# Side-chain choices in a minibinder against a nucleotidyltransferase domain

How does a helical binder hold on to a surface made mostly of loops, where nonpolar side chains lie among polar groups and exposed backbone? That is the problem posed by this site on a polymerase beta nucleotidyltransferase domain-containing protein.

The target sequence: MPDISQVFETSIRKVKAAVLQTFEDDDVKIVLFGSRARGNAHCTSDIDIGILPQDSCDRKKITALRADLEEMNIPYTVDLVDLSTVSGDFRQKVLDEGEVWKDSISCK

The starting design, a 92-residue minibinder: SRRRERRQLERLKRQFRLRLRYLRDQVDGGMEVDEAVRLFRSFFELFKDGIRSLSNIREFFEFLRDAIREMPPELRRRLEEVEREFERLLAQ

Predicted starting complex, target first:
Amino acid sequence: MPDISQVFETSIRKVKAAVLQTFEDDDVKIVLFGSRARGNAHCTSDIDIGILPQDSCDRKKITALRADLEEMNIPYTVDLVDLSTVSGDFRQKVLDEGEVWKDSISCK
Amino acid sequence: SRRRERRQLERLKRQFRLRLRYLRDQVDGGMEVDEAVRLFRSFFELFKDGIRSLSNIREFFEFLRDAIREMPPELRRRLEEVEREFERLLAQ
């Protein structure tokens, strides 16, 4: 019998798998951030994912992934943020608070 | 402000649109209708304070009735019952 917690766990697992597969061969850091990472999320909270490319990264991958996540059968909005385009202060906060899903190979 | 109130309403509409799509797809994939109804009720409980605080709450429930109309017949009937129950509780 699925409950809200199981619905979320199934959803986040699907999202994580899709994100990691998309960037499997790329040198990027990937973090879950926001209230979900801090452990104080309301059950209705969005899923916030930060991607920080360490080298050249095809921006089309990020755009394509957003489209794939929109088509995914989950009851959550996923906000996919390119951390190379945000302020340095915000980027550092995300990296400090975030739950690491993928670390960069180059360890920038 | 009226702009903030409009954004709040549209956010709630989007949240319920996503959840209705999810329930339809789950039932099409084999989830029992009773289970989908329990989840829908749980989604209402999660959002009830936000819904109760809307100044345009009638518009939200009009949206919701319209969205439920698009559901498969057995699921639609059951979700309509839940919608009416919560409208009575929250719009009073």

All structures and binding outcomes here are computer predictions, not measurements. Each mutant is made from the best design so far and compared with it.

1. Y22, in binder helix 1, rests against target V7, N73, I74 and P75. What does Y22->W do? Computed binding goes up sharply, and the substitution is kept. W22 meets the same residues, so its larger ring probably covers this mostly nonpolar patch more fully. Elsewhere, binder F43 gains contact with target P75, while a few contacts lapse, including a hydrogen bond from binder R21 to the backbone of target E70.

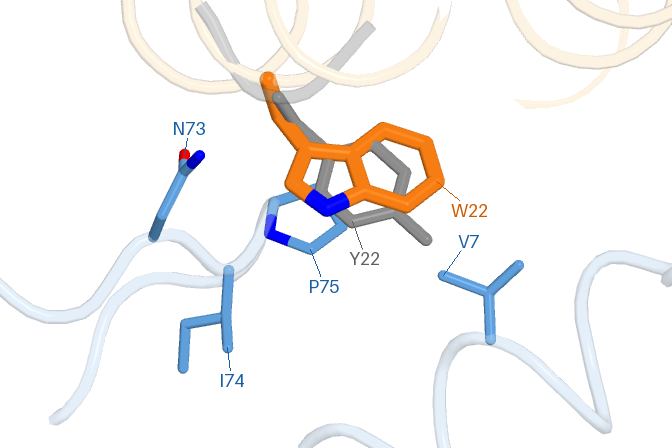
Y22->W beside target V7, N73, I74 and P75, with the old side chain gray, the new one orange and target residues blue. Throughout, dashed lines are the polar contacts of just the one model drawn; the text goes by what most predictions agree on, which may be fewer bonds.

2. Binder L18 in helix 1 lies on target P75, Y76 and T77, and binder F43 in helix 2 on target I4 and P75. How does L18->Y + F43->V fare? The pair is predicted to impair binding severely and is dropped. Y18 hydrogen-bonds to target E70 but leaves P75, and V43 has no stable contact. Lost nonpolar packing may outweigh the new bond, though neither substitution is tested alone.

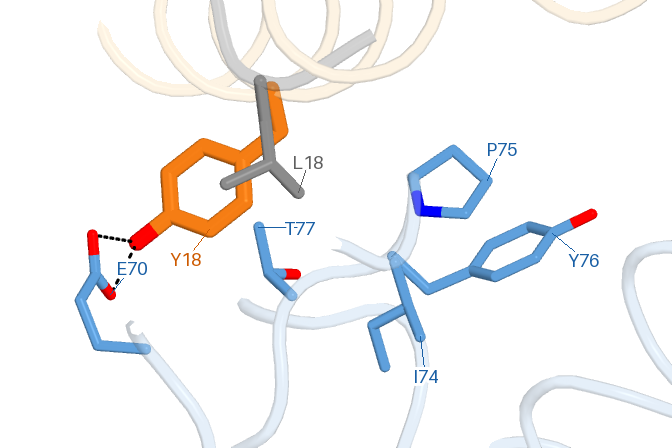
L18->Y with target E70, I74, P75, Y76 and T77.

3. Binder R11 in helix 1 grazes target C43, binder L18 covers target P75 to T77, and binder L39 in helix 2 brushes target P2, D3, I4 and V7. What follows from R11->S + L18->M + L39->E? Computed binding goes down steeply, and none is kept. The mutant cannot be placed reliably on the target. A carboxylate near target D3 and its nonpolar neighbors is one possible cause.

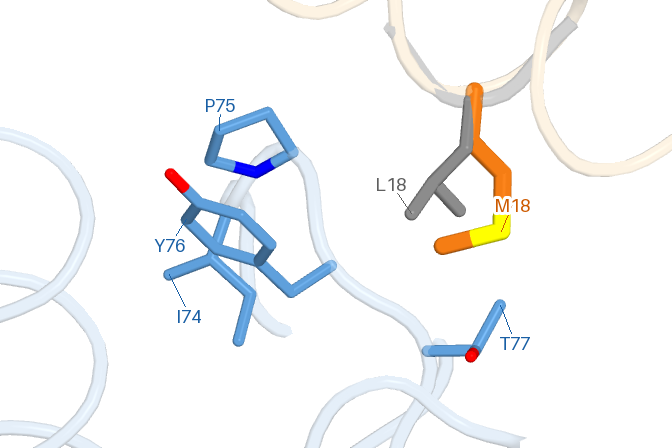
L18->M, laid onto the earlier design's pose, near target I74, P75, Y76 and T77.

4. Binder R19 in helix 1 forms a salt bridge with target D46, leans on P75 and hydrogen-bonds to its backbone, while binder R11 and L39 touch the target only lightly. What about R11->Y + R19->K + L39->A? This combination is predicted to impair binding greatly and is set aside. Lysine preserves the charge at 19, but without a dependable structure the loss cannot be traced to any one position.

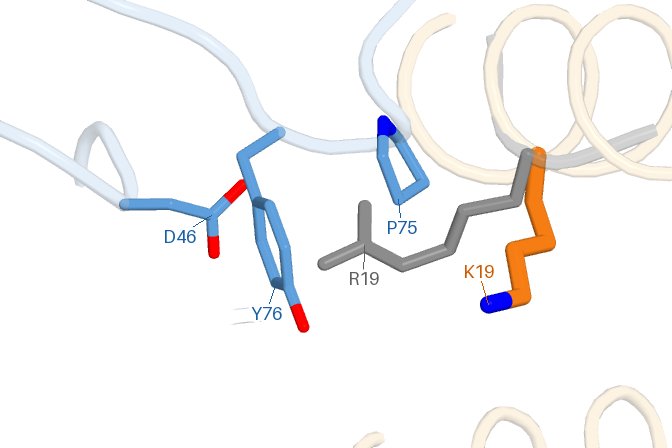
R19->K, superimposed on the earlier pose, with target D46, P75 and Y76.

5. What happens with R19->A alone, which removes the side chain that engages target D46 and P75? Computed binding hardly moves, and R19 stays. A19 only skims P75, but binder R11 takes up a salt bridge with D46, binder R38 hydrogen-bonds to the backbone of target P2, and binder L39 settles on target I4. These gains may offset the loss.

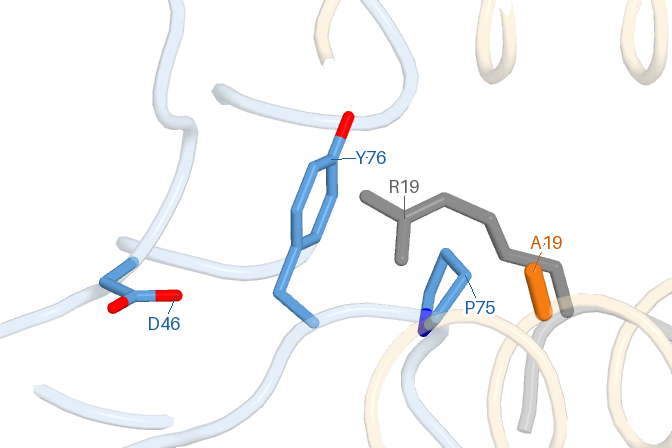
R19->A next to target D46, P75 and Y76.

6. Binder L12 in helix 1 has no lasting target contact, whereas W22 sits on target V7, N73, I74 and P75. What is the effect of L12->W + W22->N? Computed binding goes far down, and both are discarded. No trustworthy bound arrangement emerges. Replacing a broad ring with a small amide is the likelier cause, although added bulk at 12 could contribute.

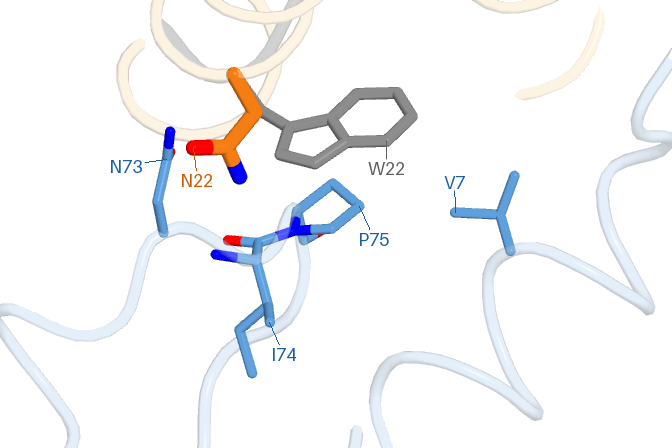
W22->N, laid onto the earlier pose, among target V7, N73, I74 and P75.

7. Binder L39 makes only glancing contact with target P2, D3, I4 and V7. Does L39->D matter? It is predicted to impair binding severely, so leucine remains. The modelled complex is too uncertain to read, but aspartate would plausibly be repelled by target D3 and poorly solvated beside I4 and V7. Even a lightly touching position can be sensitive to what fills it.

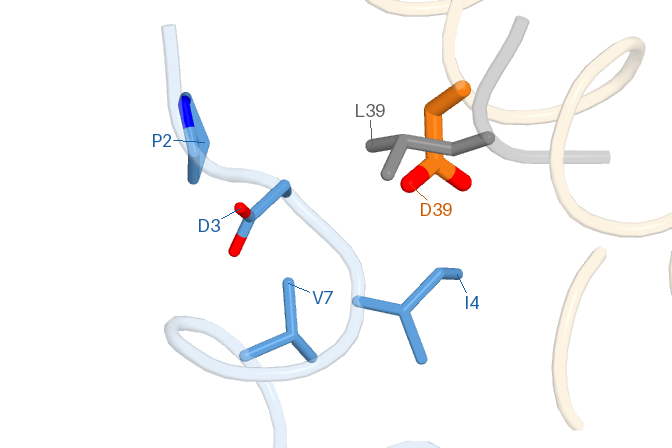
L39->D with target P2, D3, I4 and V7.

8. W22->I puts a branched aliphatic side chain where the binder's indole meets target V7, N73, I74 and P75. How does the design respond? Computed binding goes down heavily, and W22 is retained. The mutant's placement is unresolved. Since this is a lone substitution, it suggests that nonpolar character is not enough here and that the patch needs a broad, flat ring.

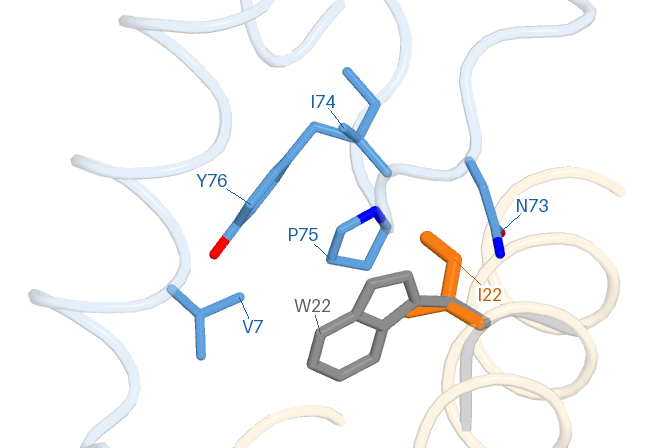
W22->I, overlaid on the earlier pose, with target V7 and N73 to Y76.

9. Binder L18 contacts target P75, Y76 and T77, and its neighbor R19 engages target D46 and P75. What comes of L18->I + R19->H? Together they are predicted to impair binding greatly, and neither is adopted. There is no reliable structure to explain why. Because alanine is tolerated at 19, simply losing the arginine seems an insufficient reason.

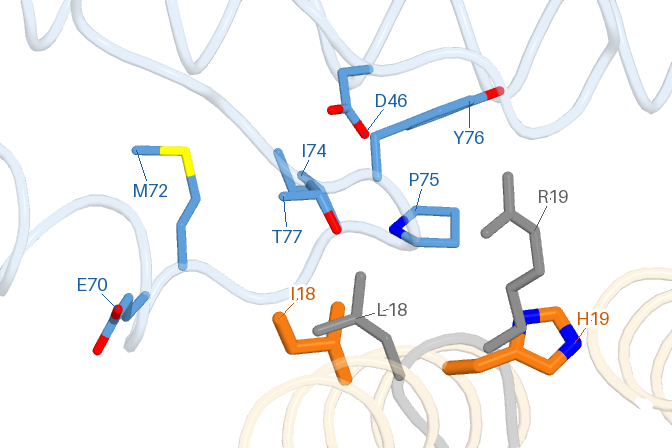
L18->I + R19->H near target D46, E70, M72 and I74 to T77.

10. Binder R11 just reaches target C43, and binder E35 in helix 2 just reaches target M1 and P2. What does R11->I + E35->D bring? Computed binding goes up, and both substitutions carry forward. I11 nestles against target A41, H42, C43 and T44, while D35 only grazes M1. Binder L12 and F47 also gain contacts with target A41 and G39, respectively. A closer fit along this loop may explain the gain, but the credit belongs to the pair.

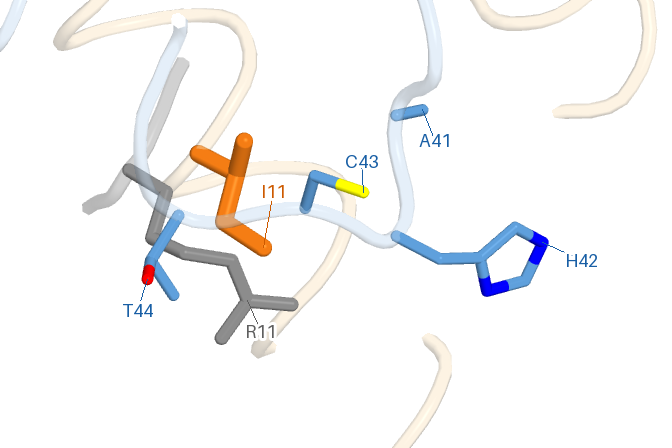
R11->I beside target A41, H42, C43 and T44.

11. In helix 1, binder L18 lies on target P75 to T77, R19 engages target D46, P75 and Y76, and D25 touches target N73. How does L18->V + R19->F + D25->N compare? Computed binding goes down sharply, leaving the best design so far unchanged. N25 hydrogen-bonds to N73, but V18 loses T77, and F19 keeps only its packing against P75. Binder I11, L12 and F43 also lose contacts, so the ring at 19 may disturb how the helices sit, though it is not tested alone.

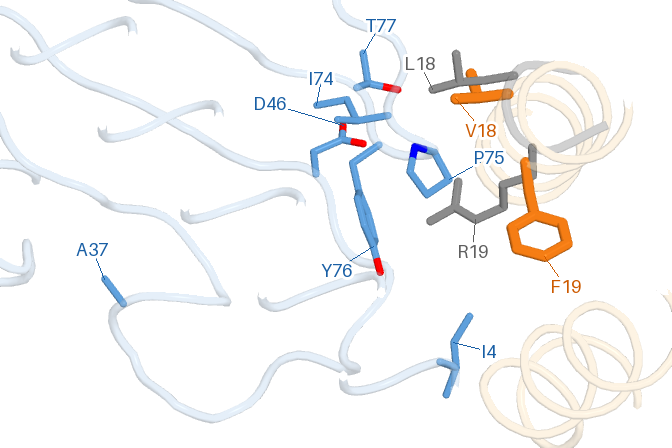
L18->V + R19->F with target I4, A37, D46 and I74 to T77.

12. Binder W22 covers target V7, N73, I74 and P75, and binder G50 in helix 2 lies at the edge of target A41. What results from W22->I + G50->Y? The mutant is predicted to impair binding severely and is not kept. It has no well-defined position on the target. W22->I does comparable harm alone in mutant 8, and tyrosine at 50 evidently offers no rescue.

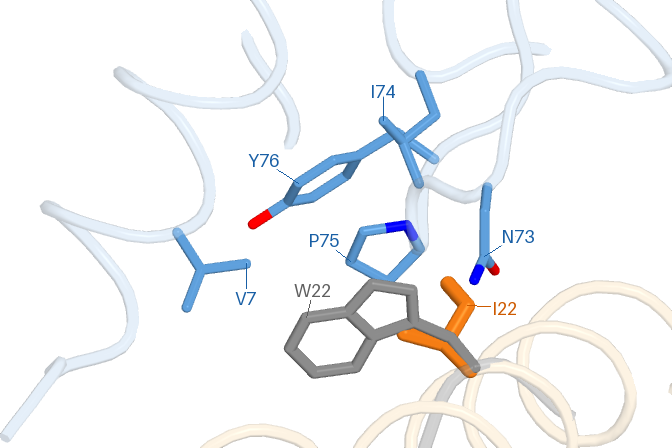
W22->I, placed on the earlier pose, beside target V7 and N73 to Y76.

13. Along helix 1, binder Q8 hydrogen-bonds to target H42, R19 engages target D46, P75 and Y76, and Q26 brushes target N73. What does Q8->V + R19->W + Q26->N do? Computed binding goes far down, and all three are dropped. V8 loses H42, N26 still brushes N73, and W19 reaches target I4 and V7, keeping P75 but not the salt bridge. The binder shifts, and its L12, F43 and F47 lose contacts. Bulk at 19 may drive the shift, though the lost bond at 8 could also matter.

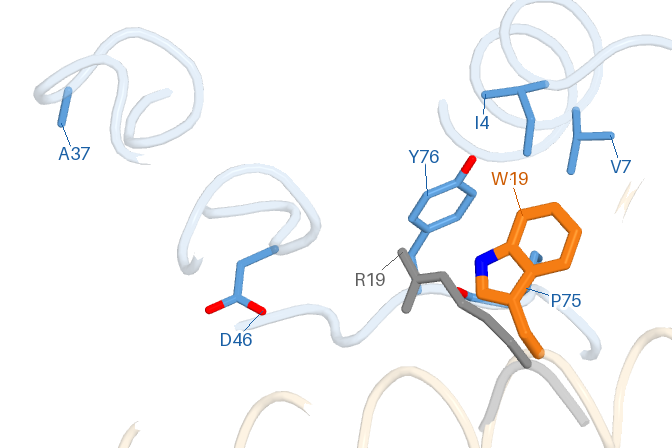
R19->W among target I4, V7, A37, D46, P75 and Y76.

14. Binder D35 grazes target M1, and binder L39 now rests on target D3 and V7. What is the outcome of D35->L + L39->F? These substitutions are predicted to impair binding greatly and are left behind. Both new side chains contact target I4, and F39 also meets V7, but the binder docks differently. The added nonpolar bulk may be incompatible with the earlier fit.

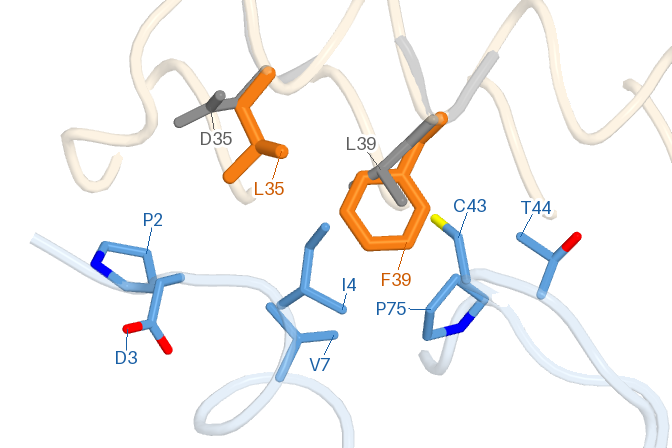
D35->L + L39->F, with the old binder laid onto the new pose, near target P2, D3, I4, V7, C43, T44 and P75.

15. Binder W22 lies against target V7, N73, I74 and P75, while binder E87 in helix 4 makes no consistent contact. How does W22->Y + E87->R turn out? Computed binding goes down, and neither is kept. Y22 touches the same residues as tryptophan, and R87 stays unengaged. The smaller ring is the likely cause, in agreement with mutant 1.

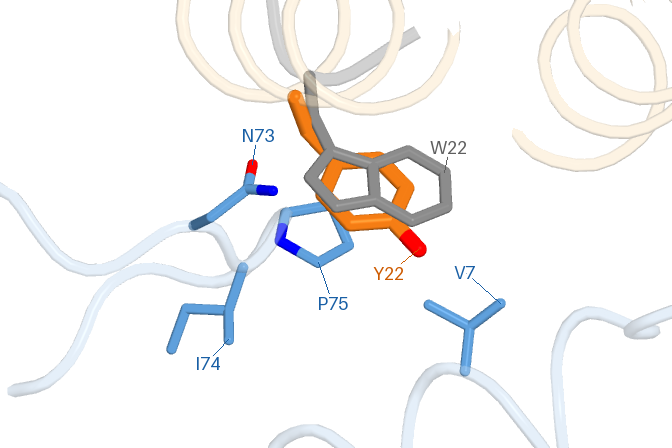
W22->Y with target V7, N73, I74 and P75.

16. L18->V shortens the binder side chain that sits on target P75, Y76 and T77. What difference does it make? Predicted binding is about the same, so the best design so far keeps L18. Valine reaches the same residues, which suggests it is large enough. Binder R14 gains a salt bridge with target E70 and binder Q15 a hydrogen bond to target T77, perhaps balancing contacts lost by binder L12 and F47.

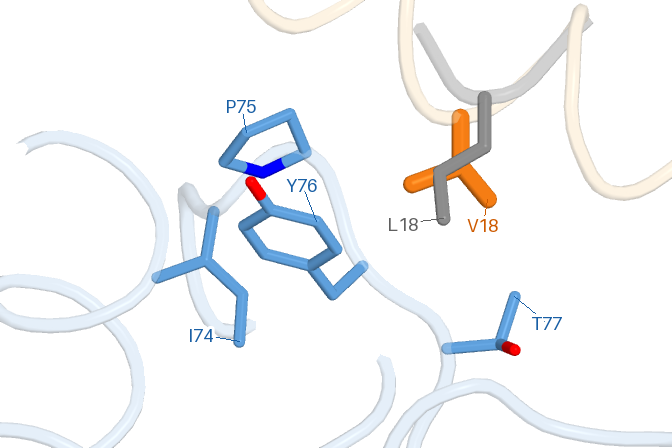
L18->V against target I74, P75, Y76 and T77.

17. Binder I11 lies along target A41, H42, C43 and T44. What follows from I11->T? Computed binding is essentially unchanged, and I11 stays. The smaller, more polar threonine only skims C43 and T44, so close packing by this side chain appears to be dispensable.

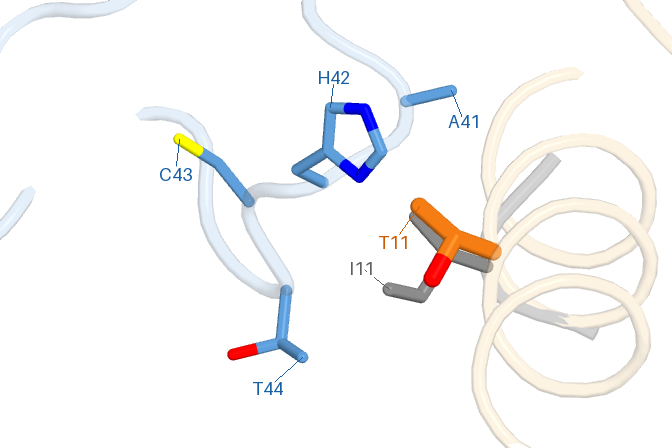
I11->T next to target A41, H42, C43 and T44.

18. Binder L18 touches target P75 to T77, binder D25 touches target N73, and binder R38 in helix 2 leans on target M1 and hydrogen-bonds to the P2 backbone. What about L18->V + D25->N + R38->H? The set is predicted to improve binding, and all three are kept. V18 holds the same contacts, N25 adds a hydrogen bond to N73, and H38 retains only M1. As L18->V alone is neutral, the new amide bond is a plausible source of the gain, though H38 may share in it. V18 and N25 also appear in mutant 11, which points to F19 as the trouble there.

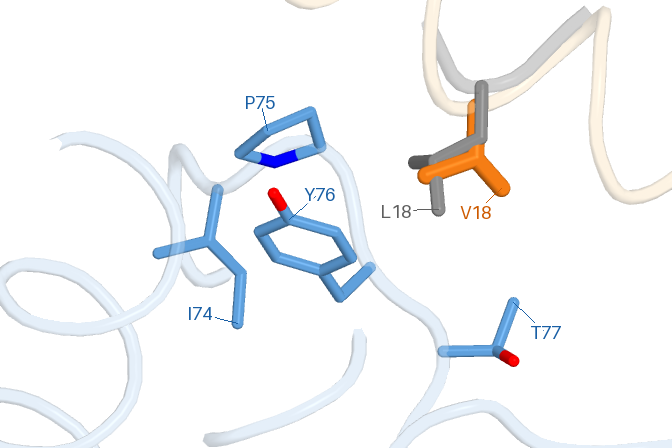
L18->V beside target I74, P75, Y76 and T77.

19. Binder I11 now contacts target H42 and T44. What does I11->R, a return to the starting residue, do? Computed binding holds about level, and I11 is retained. R11 makes no stable target contact, again suggesting a tolerant position and cautioning against crediting isoleucine alone for the gain in mutant 10.

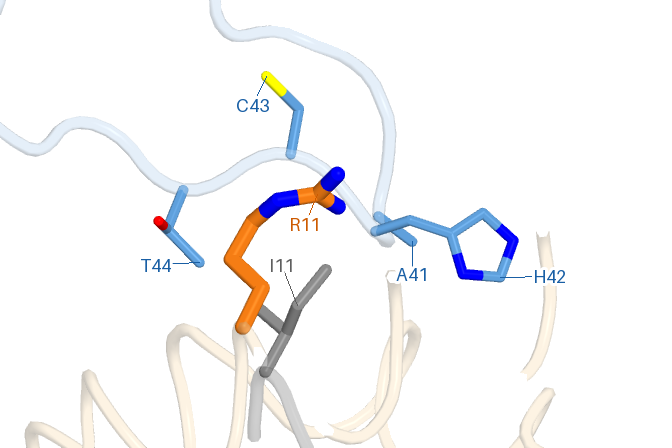
I11->R with target A41, H42, C43 and T44.

The best design overall is mutant 18, which differs from the start by R11->I + L18->V + Y22->W + D25->N + E35->D + R38->H. Its computed binding is far above that of the starting design, and its interface is predicted with confidence.

Its sequence: SRRRERRQLEILKRQFRVRLRWLRNQVDGGMEVDDAVHLFRSFFELFKDGIRSLSNIREFFEFLRDAIREMPPELRRRLEEVEREFERLLAQ

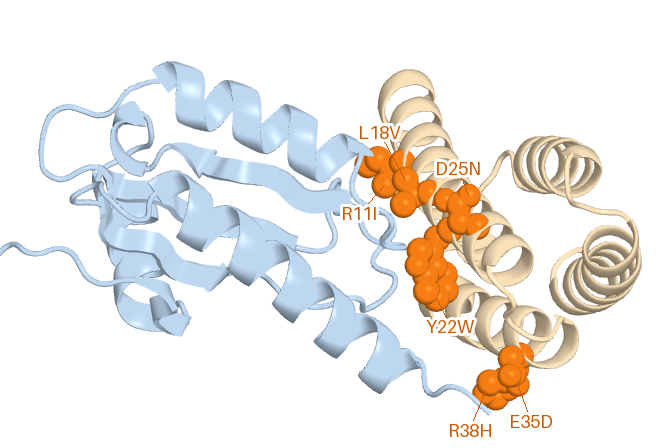
The whole final complex, with the target pale blue, the binder pale orange and side chains that differ from the start as orange spheres.

What the predictions favor most clearly is a broad aromatic side chain at binder position 22, lying over target V7, N73, I74 and P75. Tryptophan does best, tyrosine less well and isoleucine poorly. Nearby, position 18 suits leucine or valine against target P75 to T77. Arginine at 19 pairs with target D46, yet alanine serves about as well, whereas every mutant with a ring there fares badly, always in company with other substitutions. Asparagine at 25 offers a hydrogen bond to target N73 and belongs to a favored combination.

On helix 2, the predictions favor keeping leucine at 39, facing the target's N-terminal segment, alongside binder S42, F43 and L46 on target I4. Binder D35 and H38 meet target M1, though their separate contributions are unknown. Position 11 in helix 1 is permissive, accepting isoleucine, threonine or arginine. The things to avoid are loss of the ring at 22 and a negative charge at 39, followed, less certainly, by aromatic bulk at 18, 19 or 39 and a small side chain at 43.